A glycine, the one residue with no side chain, lies in a helix on the surface of our target, leaving a low spot among leucines, with charged residues farther out. The target is the putative flagellar basal-body rod protein FlgB from Magnetofaba australis, possibly just one domain of it, and the binder is a nanobody.

Target sequence: MIKYESREVAPVEIPEAKMDIQVTNDHQLTQIALRGEFVYSTMPSFVHLIKKLHGSERYCVDLGKATRIDSSGMGALLLLRDLVGEDHTRVVLCNMQPRVRQTLIKANFHRLFTLSDACKSAA

Starting nanobody: QVQLQESGGGLVQAGGSLRLSCAASGNTDDLYLMGWYRQAPGKEREFVAAITLSGTTLYADSVKGRFTISRDNAKNTVYLQMNSLKPEDTAVYYCASNLGEYWGQGTQVTVSS

Residues are numbered sequentially along each chain, not by an antibody scheme. Every structure and outcome here is a computer prediction, and none is a measurement.

At the start, binder L33 in CDR1 and L99 in CDR3 both meet that glycine, target G75. CDR2 lies along target M74, L78 and D82, while binder D30 and E101 form salt bridges with target K51. Each step mutates the parent, the best design so far, and is judged against it.

Problem. What does L33E+L99E do to the binder's two leucines over the glycine?

Solution. The result is a large predicted loss. In the parent, L33 rests on target G75 and L79, and L99 on target V47, G75 and A76. The variant cannot be placed reliably. Burying carboxylates against this nonpolar patch probably costs them their water and offers little in return, though the two mutations are not separated.

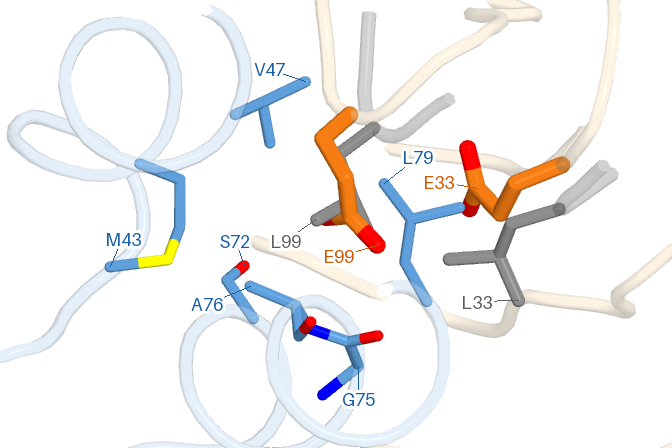
L33E+L99E near target V47, G75, A76 and L79, with old side chains in gray, new ones in orange and target residues in blue. These views use one predicted model apiece and draw its polar contacts as dashes; a bond that most other predictions lack is treated as absent in the text.

Problem. Binder N98, in CDR3, only grazes target V47, K51 and L79. How does N98Y fare?

Solution. It is predicted to diminish binding sharply, and no trustworthy pose emerges. Light contact need not mean spare room: the ring may crowd the target or disturb the loop that carries binder L99.

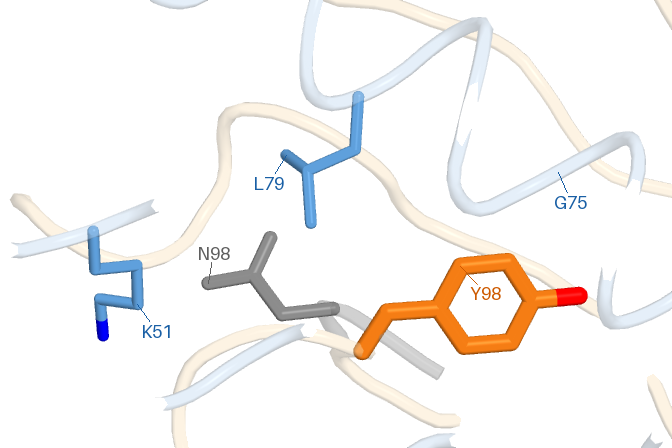
N98Y laid onto the earlier design's pose, with target K51, G75 and L79.

Problem. In CDR2, what follows from L53S?

Solution. The predicted effect is positive. Binder L53 hydrogen-bonds to target D82 through its backbone alone. Serine keeps that bond and adds one from its side chain, and a small hydroxyl plausibly suits a carboxylate neighbor better than a hydrocarbon does. This variant becomes the parent.

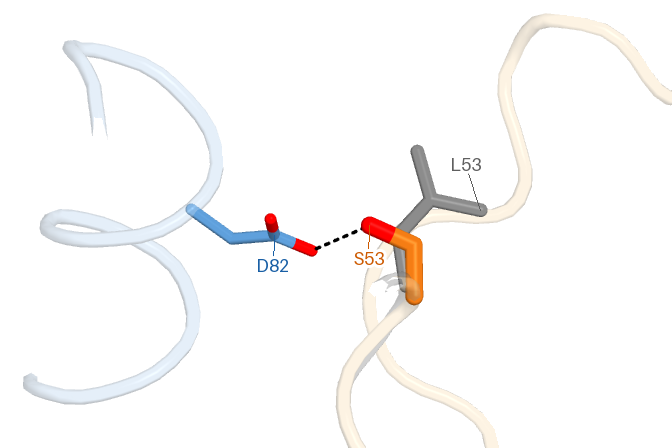
L53S beside target D82.

Problem. Does L99F+E101D, both in CDR3, help or hurt?

Solution. It brings a large predicted loss. In the parent, L99 fits against target M43, V47, G75 and A76, and E101 pairs with target K51. The variant has no dependable pose. Phenylalanine may be too broad for the patch, or aspartate too short to reach the lysine, or both.

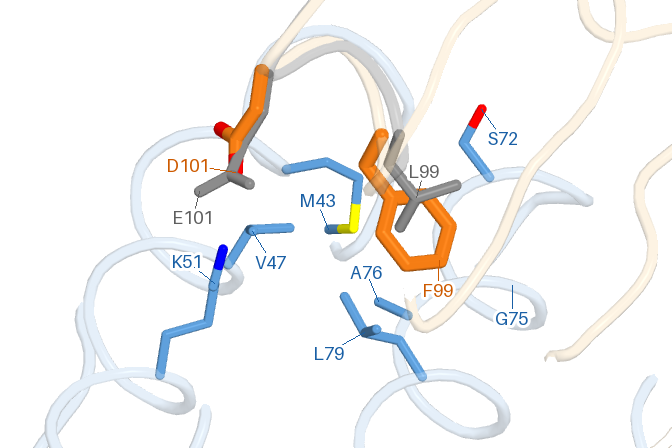
L99F+E101D laid onto the earlier design's pose, with target M43, V47, K51, G75 and A76.

Problem. Take Y32G+S54D, which removes a ring from CDR1 and adds a charge to CDR2. What happens?

Solution. We get a predicted gain. Binder Y32 leans on target D82 and L83, whereas glycine hardly reaches L79 and D82. Binder S54 hydrogen-bonds to target E86, whereas aspartate sits near the like charge of D82. Binder S53 also loses its backbone bond to D82. These contacts do not explain the gain, and neither mutation can claim it alone. Both are carried forward.

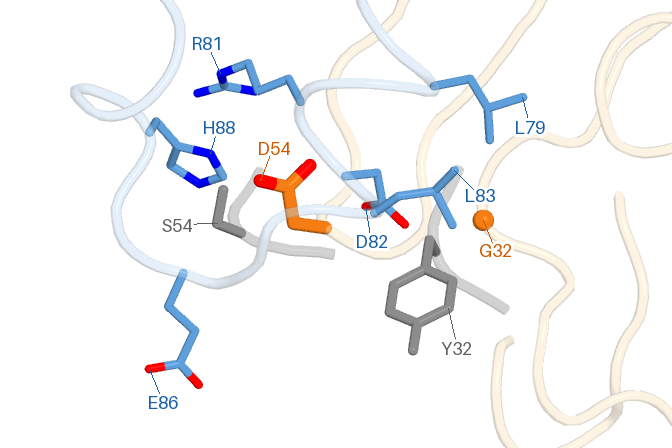
Y32G+S54D among target L79, R81, D82, L83 and E86.

Problem. What comes of L33I+L99I, which swaps both central leucines for their isomer?

Solution. The pair is predicted to boost binding. Binder I33 keeps target G75 and L79 and adds L78. Binder I99 keeps target M43, G75 and A76, trading V47 for S72. In the framework, Y37 gains a hydrogen bond to target S72, and W103 settles against target Y40. Isoleucine has the volume of leucine but branches nearer the backbone, which may seat the whole binder more snugly. The new parent carries both mutations.

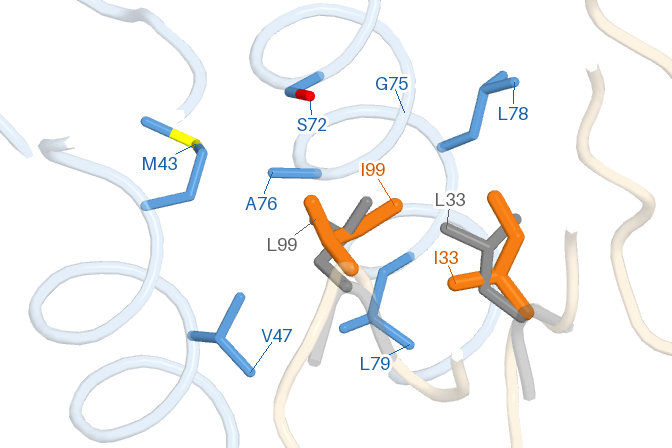
L33I+L99I against target M43, S72, G75, A76, L78 and L79.

Problem. How does the binder take G32V+L58F, enlarging one residue in CDR1 and one in CDR2?

Solution. The predicted effect is strongly negative, and the pose becomes uncertain. In the parent, G32 skims target L79 and D82, and L58 lies on target S71, M74 and L78. Extra bulk at either position could upset that fit.

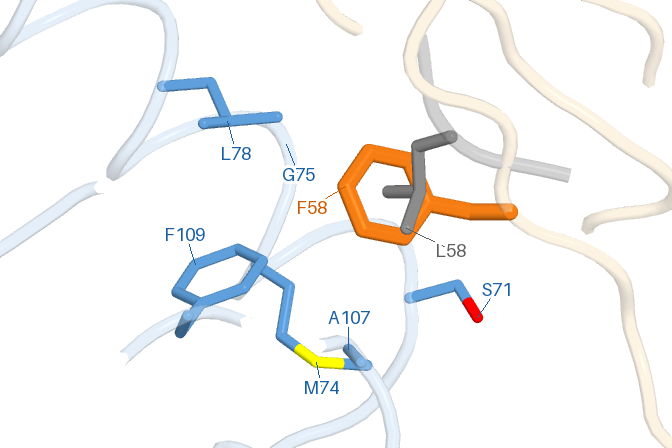
L58F with target S71, M74, L78, A107 and F109.

Problem. G32Y+I33E restores the CDR1 tyrosine and puts an acid next to it. What is the outcome?

Solution. A large predicted loss follows, with no reliable placement. Binder G32 has little contact to give up, but I33 covers target G75, L78 and L79. Since earlier parents accommodate Y32, the charge over this nonpolar patch is the likelier cause, although this step does not isolate it.

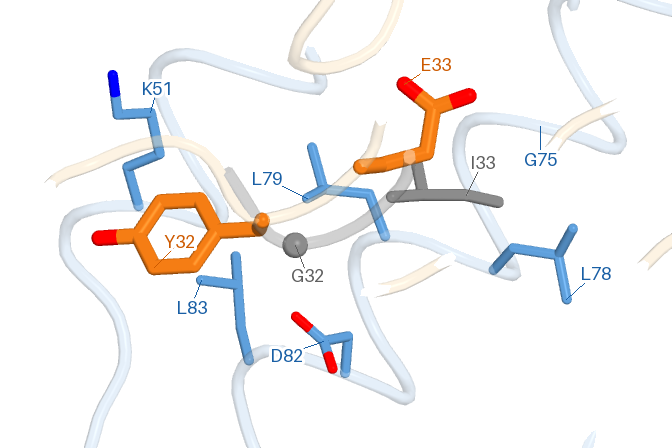
G32Y+I33E near target G75, L78, L79, D82 and L83.

Problem. What about I33F, which keeps this binder position hydrophobic?

Solution. It is predicted to diminish binding greatly. The isoleucine's fit against target G75, L78 and L79 gives way to a complex that cannot be modelled with confidence. Hydrophobicity is apparently not enough: the low spot over the glycine seems to take a branched aliphatic group better than a wide, rigid ring.

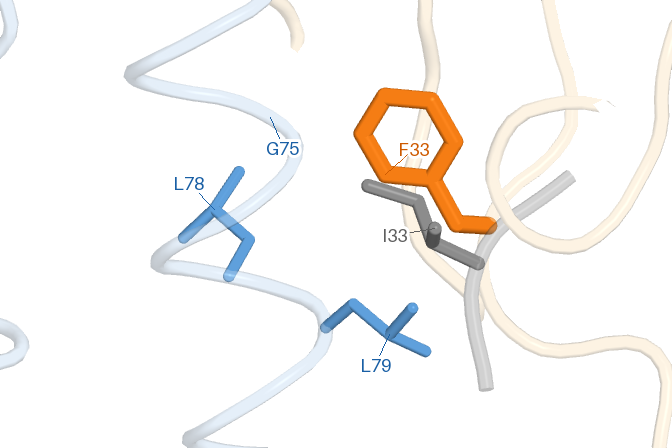
I33F with target G75, L78 and L79.

Problem. With the binder changed around it, does the reversion S53L matter?

Solution. It does, and the predicted loss is large. Serine hydrogen-bonds to target D82, while leucine merely brushes it. This single mutation agrees with L53S, and supports the inference that D82 prefers a polar partner.

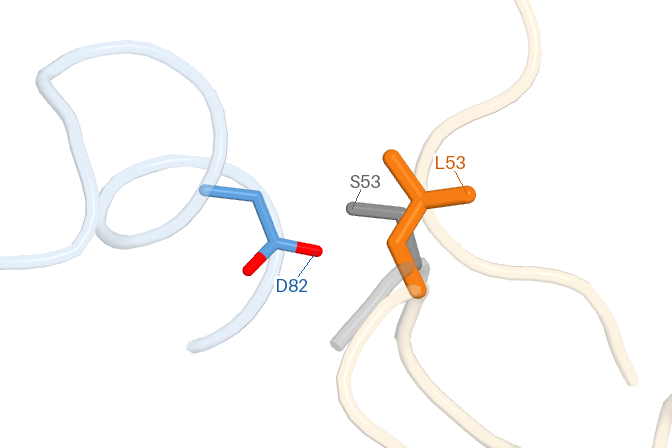
S53L beside target D82.

Problem. What do we expect of S53N+I99V, one mutation in CDR2 and one in CDR3?

Solution. The predicted effect is negative. Asparagine retains the hydrogen bond to target D82. Valine keeps the isoleucine's partners, target M43, S72, G75 and A76, and adds V47, while binder D54 moves away from target D82. Nothing in these contacts clearly accounts for the loss.

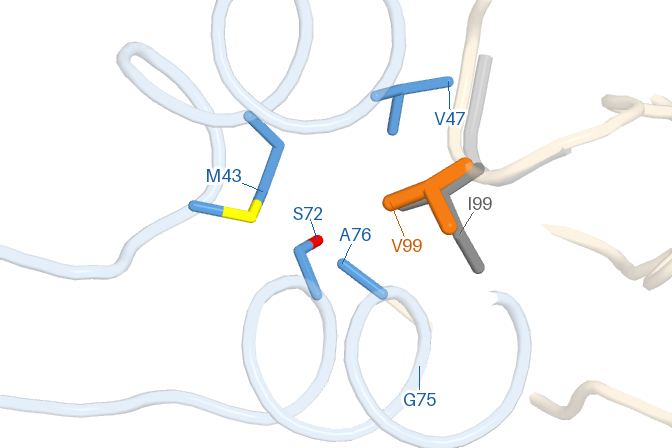
I99V with target M43, V47, S72, G75 and A76.

Problem. Consider G32A+S53D, with both binder positions near target D82. Which way does it go?

Solution. It gives a large predicted loss. Alanine presses on D82, which glycine scarcely touches, and aspartate replaces the serine's hydrogen bond with a like charge. Binder I99 also loses target S72. Repulsion is a reasonable suspect, but the parent tolerates D54 near the same acid, and the new methyl group may contribute.

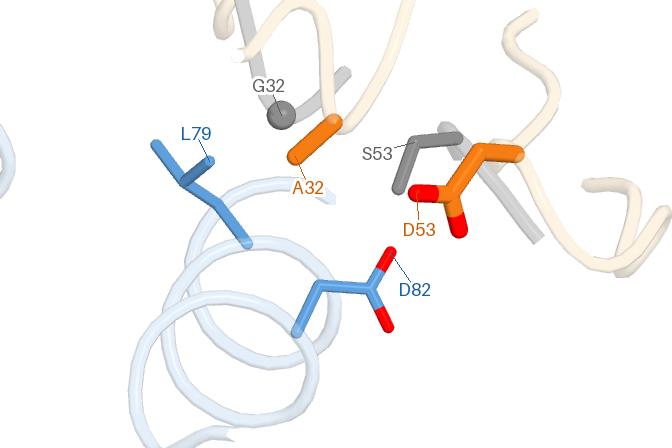
G32A+S53D with target L79 and D82.

Problem. Where does I33Y, a ring with a hydroxyl in CDR1, leave us?

Solution. The predicted effect is again strongly negative. No credible pose replaces the contacts of binder I33 with target G75, L78 and L79. Tyrosine and phenylalanine fare alike, which points to the ring's size and shape as the obstacle.

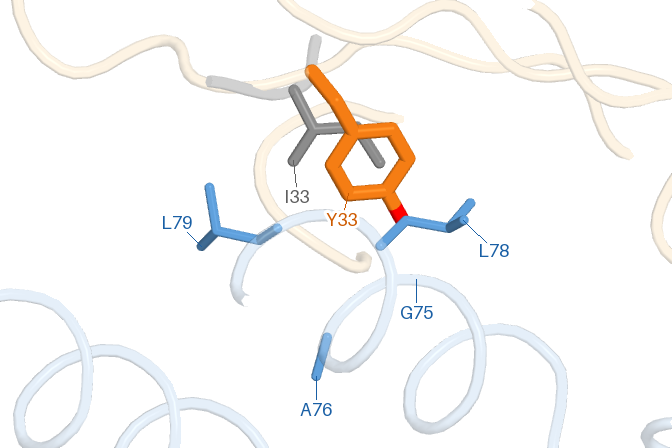
I33Y with target G75, A76, L78 and L79.

Problem. What does I99V do on its own in CDR3?

Solution. It is predicted to diminish binding. Valine touches target M43, V47, S72 and A76 but no longer G75, and binder D54 again shifts away from target D82. Being a carbon shorter, valine probably fills the space less well; G75 cannot be the whole story, since S53N+I99V keeps that contact. Valine alone could account for the loss seen with that pair.

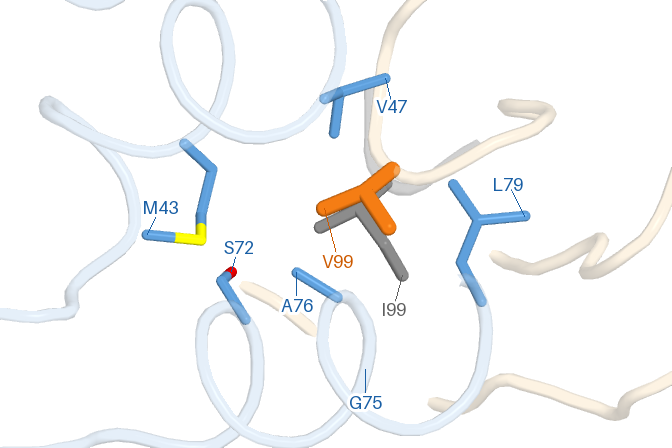
I99V among target M43, V47, S72, G75, A76 and L79.

Problem. How does I33F+L58Y, with rings in both CDR1 and CDR2, compare with the parent?

Solution. We see a large predicted loss and no settled pose. The parent's I33 and L58 both bear on target L78, with I33 also on G75 and L79, and L58 on S71 and M74. I33F does this much by itself, so we learn little about L58Y.

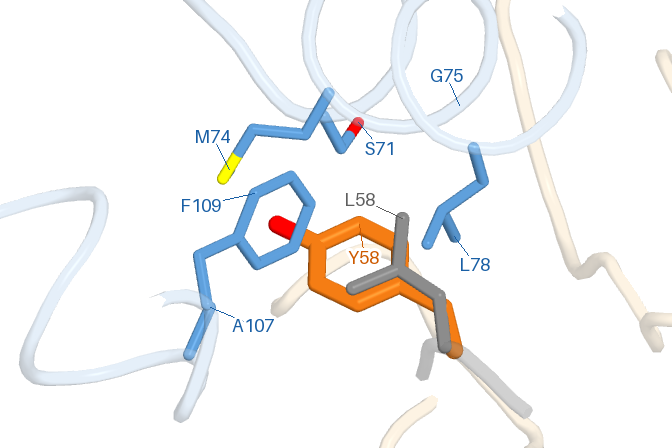
L58Y with target S71, M74, L78, A107 and F109.

Problem. What is the effect of D54Y+N98F, which makes two polar binder residues aromatic?

Solution. The predicted effect is negative and large. In the current parent, D54 forms a salt bridge with target R81 despite its nearness to D82, and N98 lies against target L79. The variant cannot be positioned with any certainty. It gives up the acid needed for that bridge, and it repeats the ring at position 98 that fares poorly in N98Y; either may be responsible.

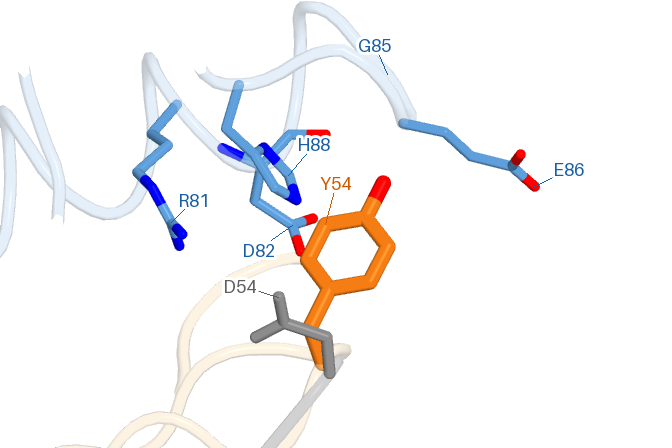
D54Y laid onto the earlier design's pose, with target R81, D82 and E86.

Problem. Suppose the binder receives L58F+N98Q. What then?

Solution. The pair is predicted to diminish binding steeply. Phenylalanine keeps target S71, M74 and L78 and reaches A107 and F109. Glutamine exchanges contact with target L79 for a hydrogen bond to K51, and binder I99 picks up L79. But binder I33 leaves target G75, binder T52 leaves L78, and binder Y37 loses its bond to S72. The new contacts seem to come at the expense of the central fit.

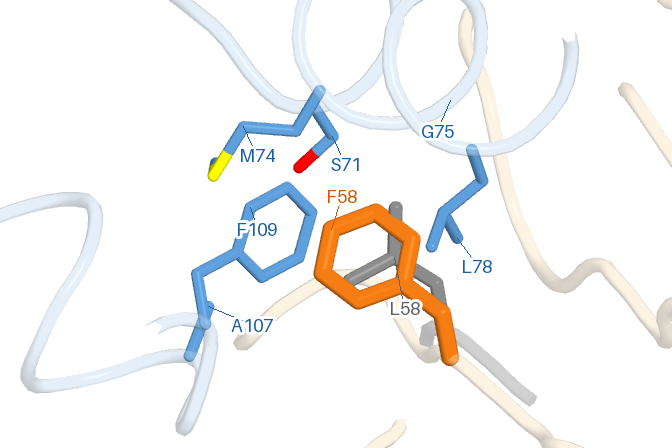
L58F with target S71, M74, L78, A107 and F109.

Problem. G32I+I99V adds bulk to CDR1 and trims CDR3. How does it turn out?

Solution. The predicted loss is large. Binder I32 now contacts target L79, D82 and L83, and binder T56 gains a hydrogen bond to R81. However, V99 trades target S72 and G75 for V47 and L79, and the bonds from binder Y37 to S72 and binder S53 to D82 disappear. The loss exceeds that of I99V alone, suggesting that isoleucine at 32 displaces this version of the binder.

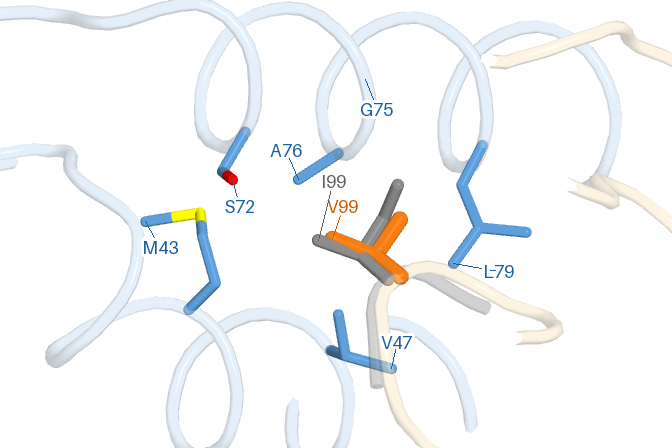
I99V with target M43, V47, S72, G75, A76 and L79.

The best design overall is thus the parent carrying Y32G+L33I+L53S+S54D+L99I. It shows a large predicted gain over the start, and its interface is modelled with confidence.

Final nanobody: QVQLQESGGGLVQAGGSLRLSCAASGNTDDLGIMGWYRQAPGKEREFVAAITSDGTTLYADSVKGRFTISRDNAKNTVYLQMNSLKPEDTAVYYCASNIGEYWGQGTQVTVSS

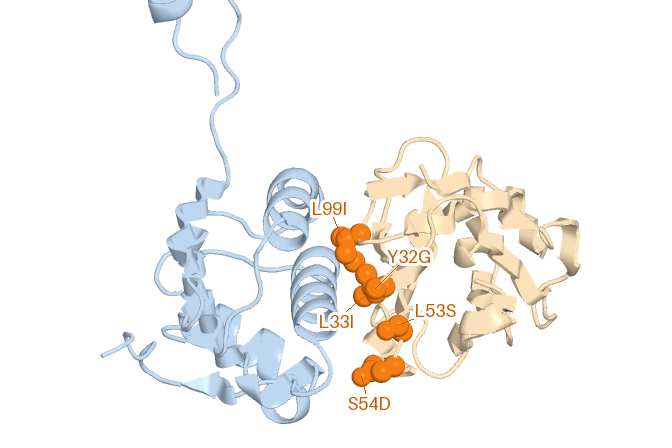
The whole final complex, with the target in pale blue, the binder in pale orange and side chains that differ from the start as orange spheres.

What does this target want? The predictions favor medium-sized aliphatic side chains at binder positions 33 and 99, ideally the isoleucine pair, covering target G75 and its neighbors M43, A76, L78 and L79. They favor a small hydrogen-bond donor at 53, serine, facing target D82, and glycine at 32 together with aspartate at 54, which can pair with target R81.

Around this core, the best design keeps binder L58 on target M74 and L78, T52 and T56 on L78, and N98 on L79. Its framework contributes Y37, R45 and W103 against target Y40 and F47 against S71, with Y37 also bonding to S72. Salt bridges join binder D61 to target K106 and binder E101 to target K51. Most of these supporting residues are never mutated alone.

The predictions disfavor rings at 33, tyrosine at 98, valine at 99 and leucine at 53. With less certainty, because the mutations come in pairs, they also disfavor acids at 33, 53 and 99, rings at 58 and 99, and restoring a side chain at 32. Above all, they favor a close fit over the glycine, and added contacts elsewhere do not make up for disturbing it.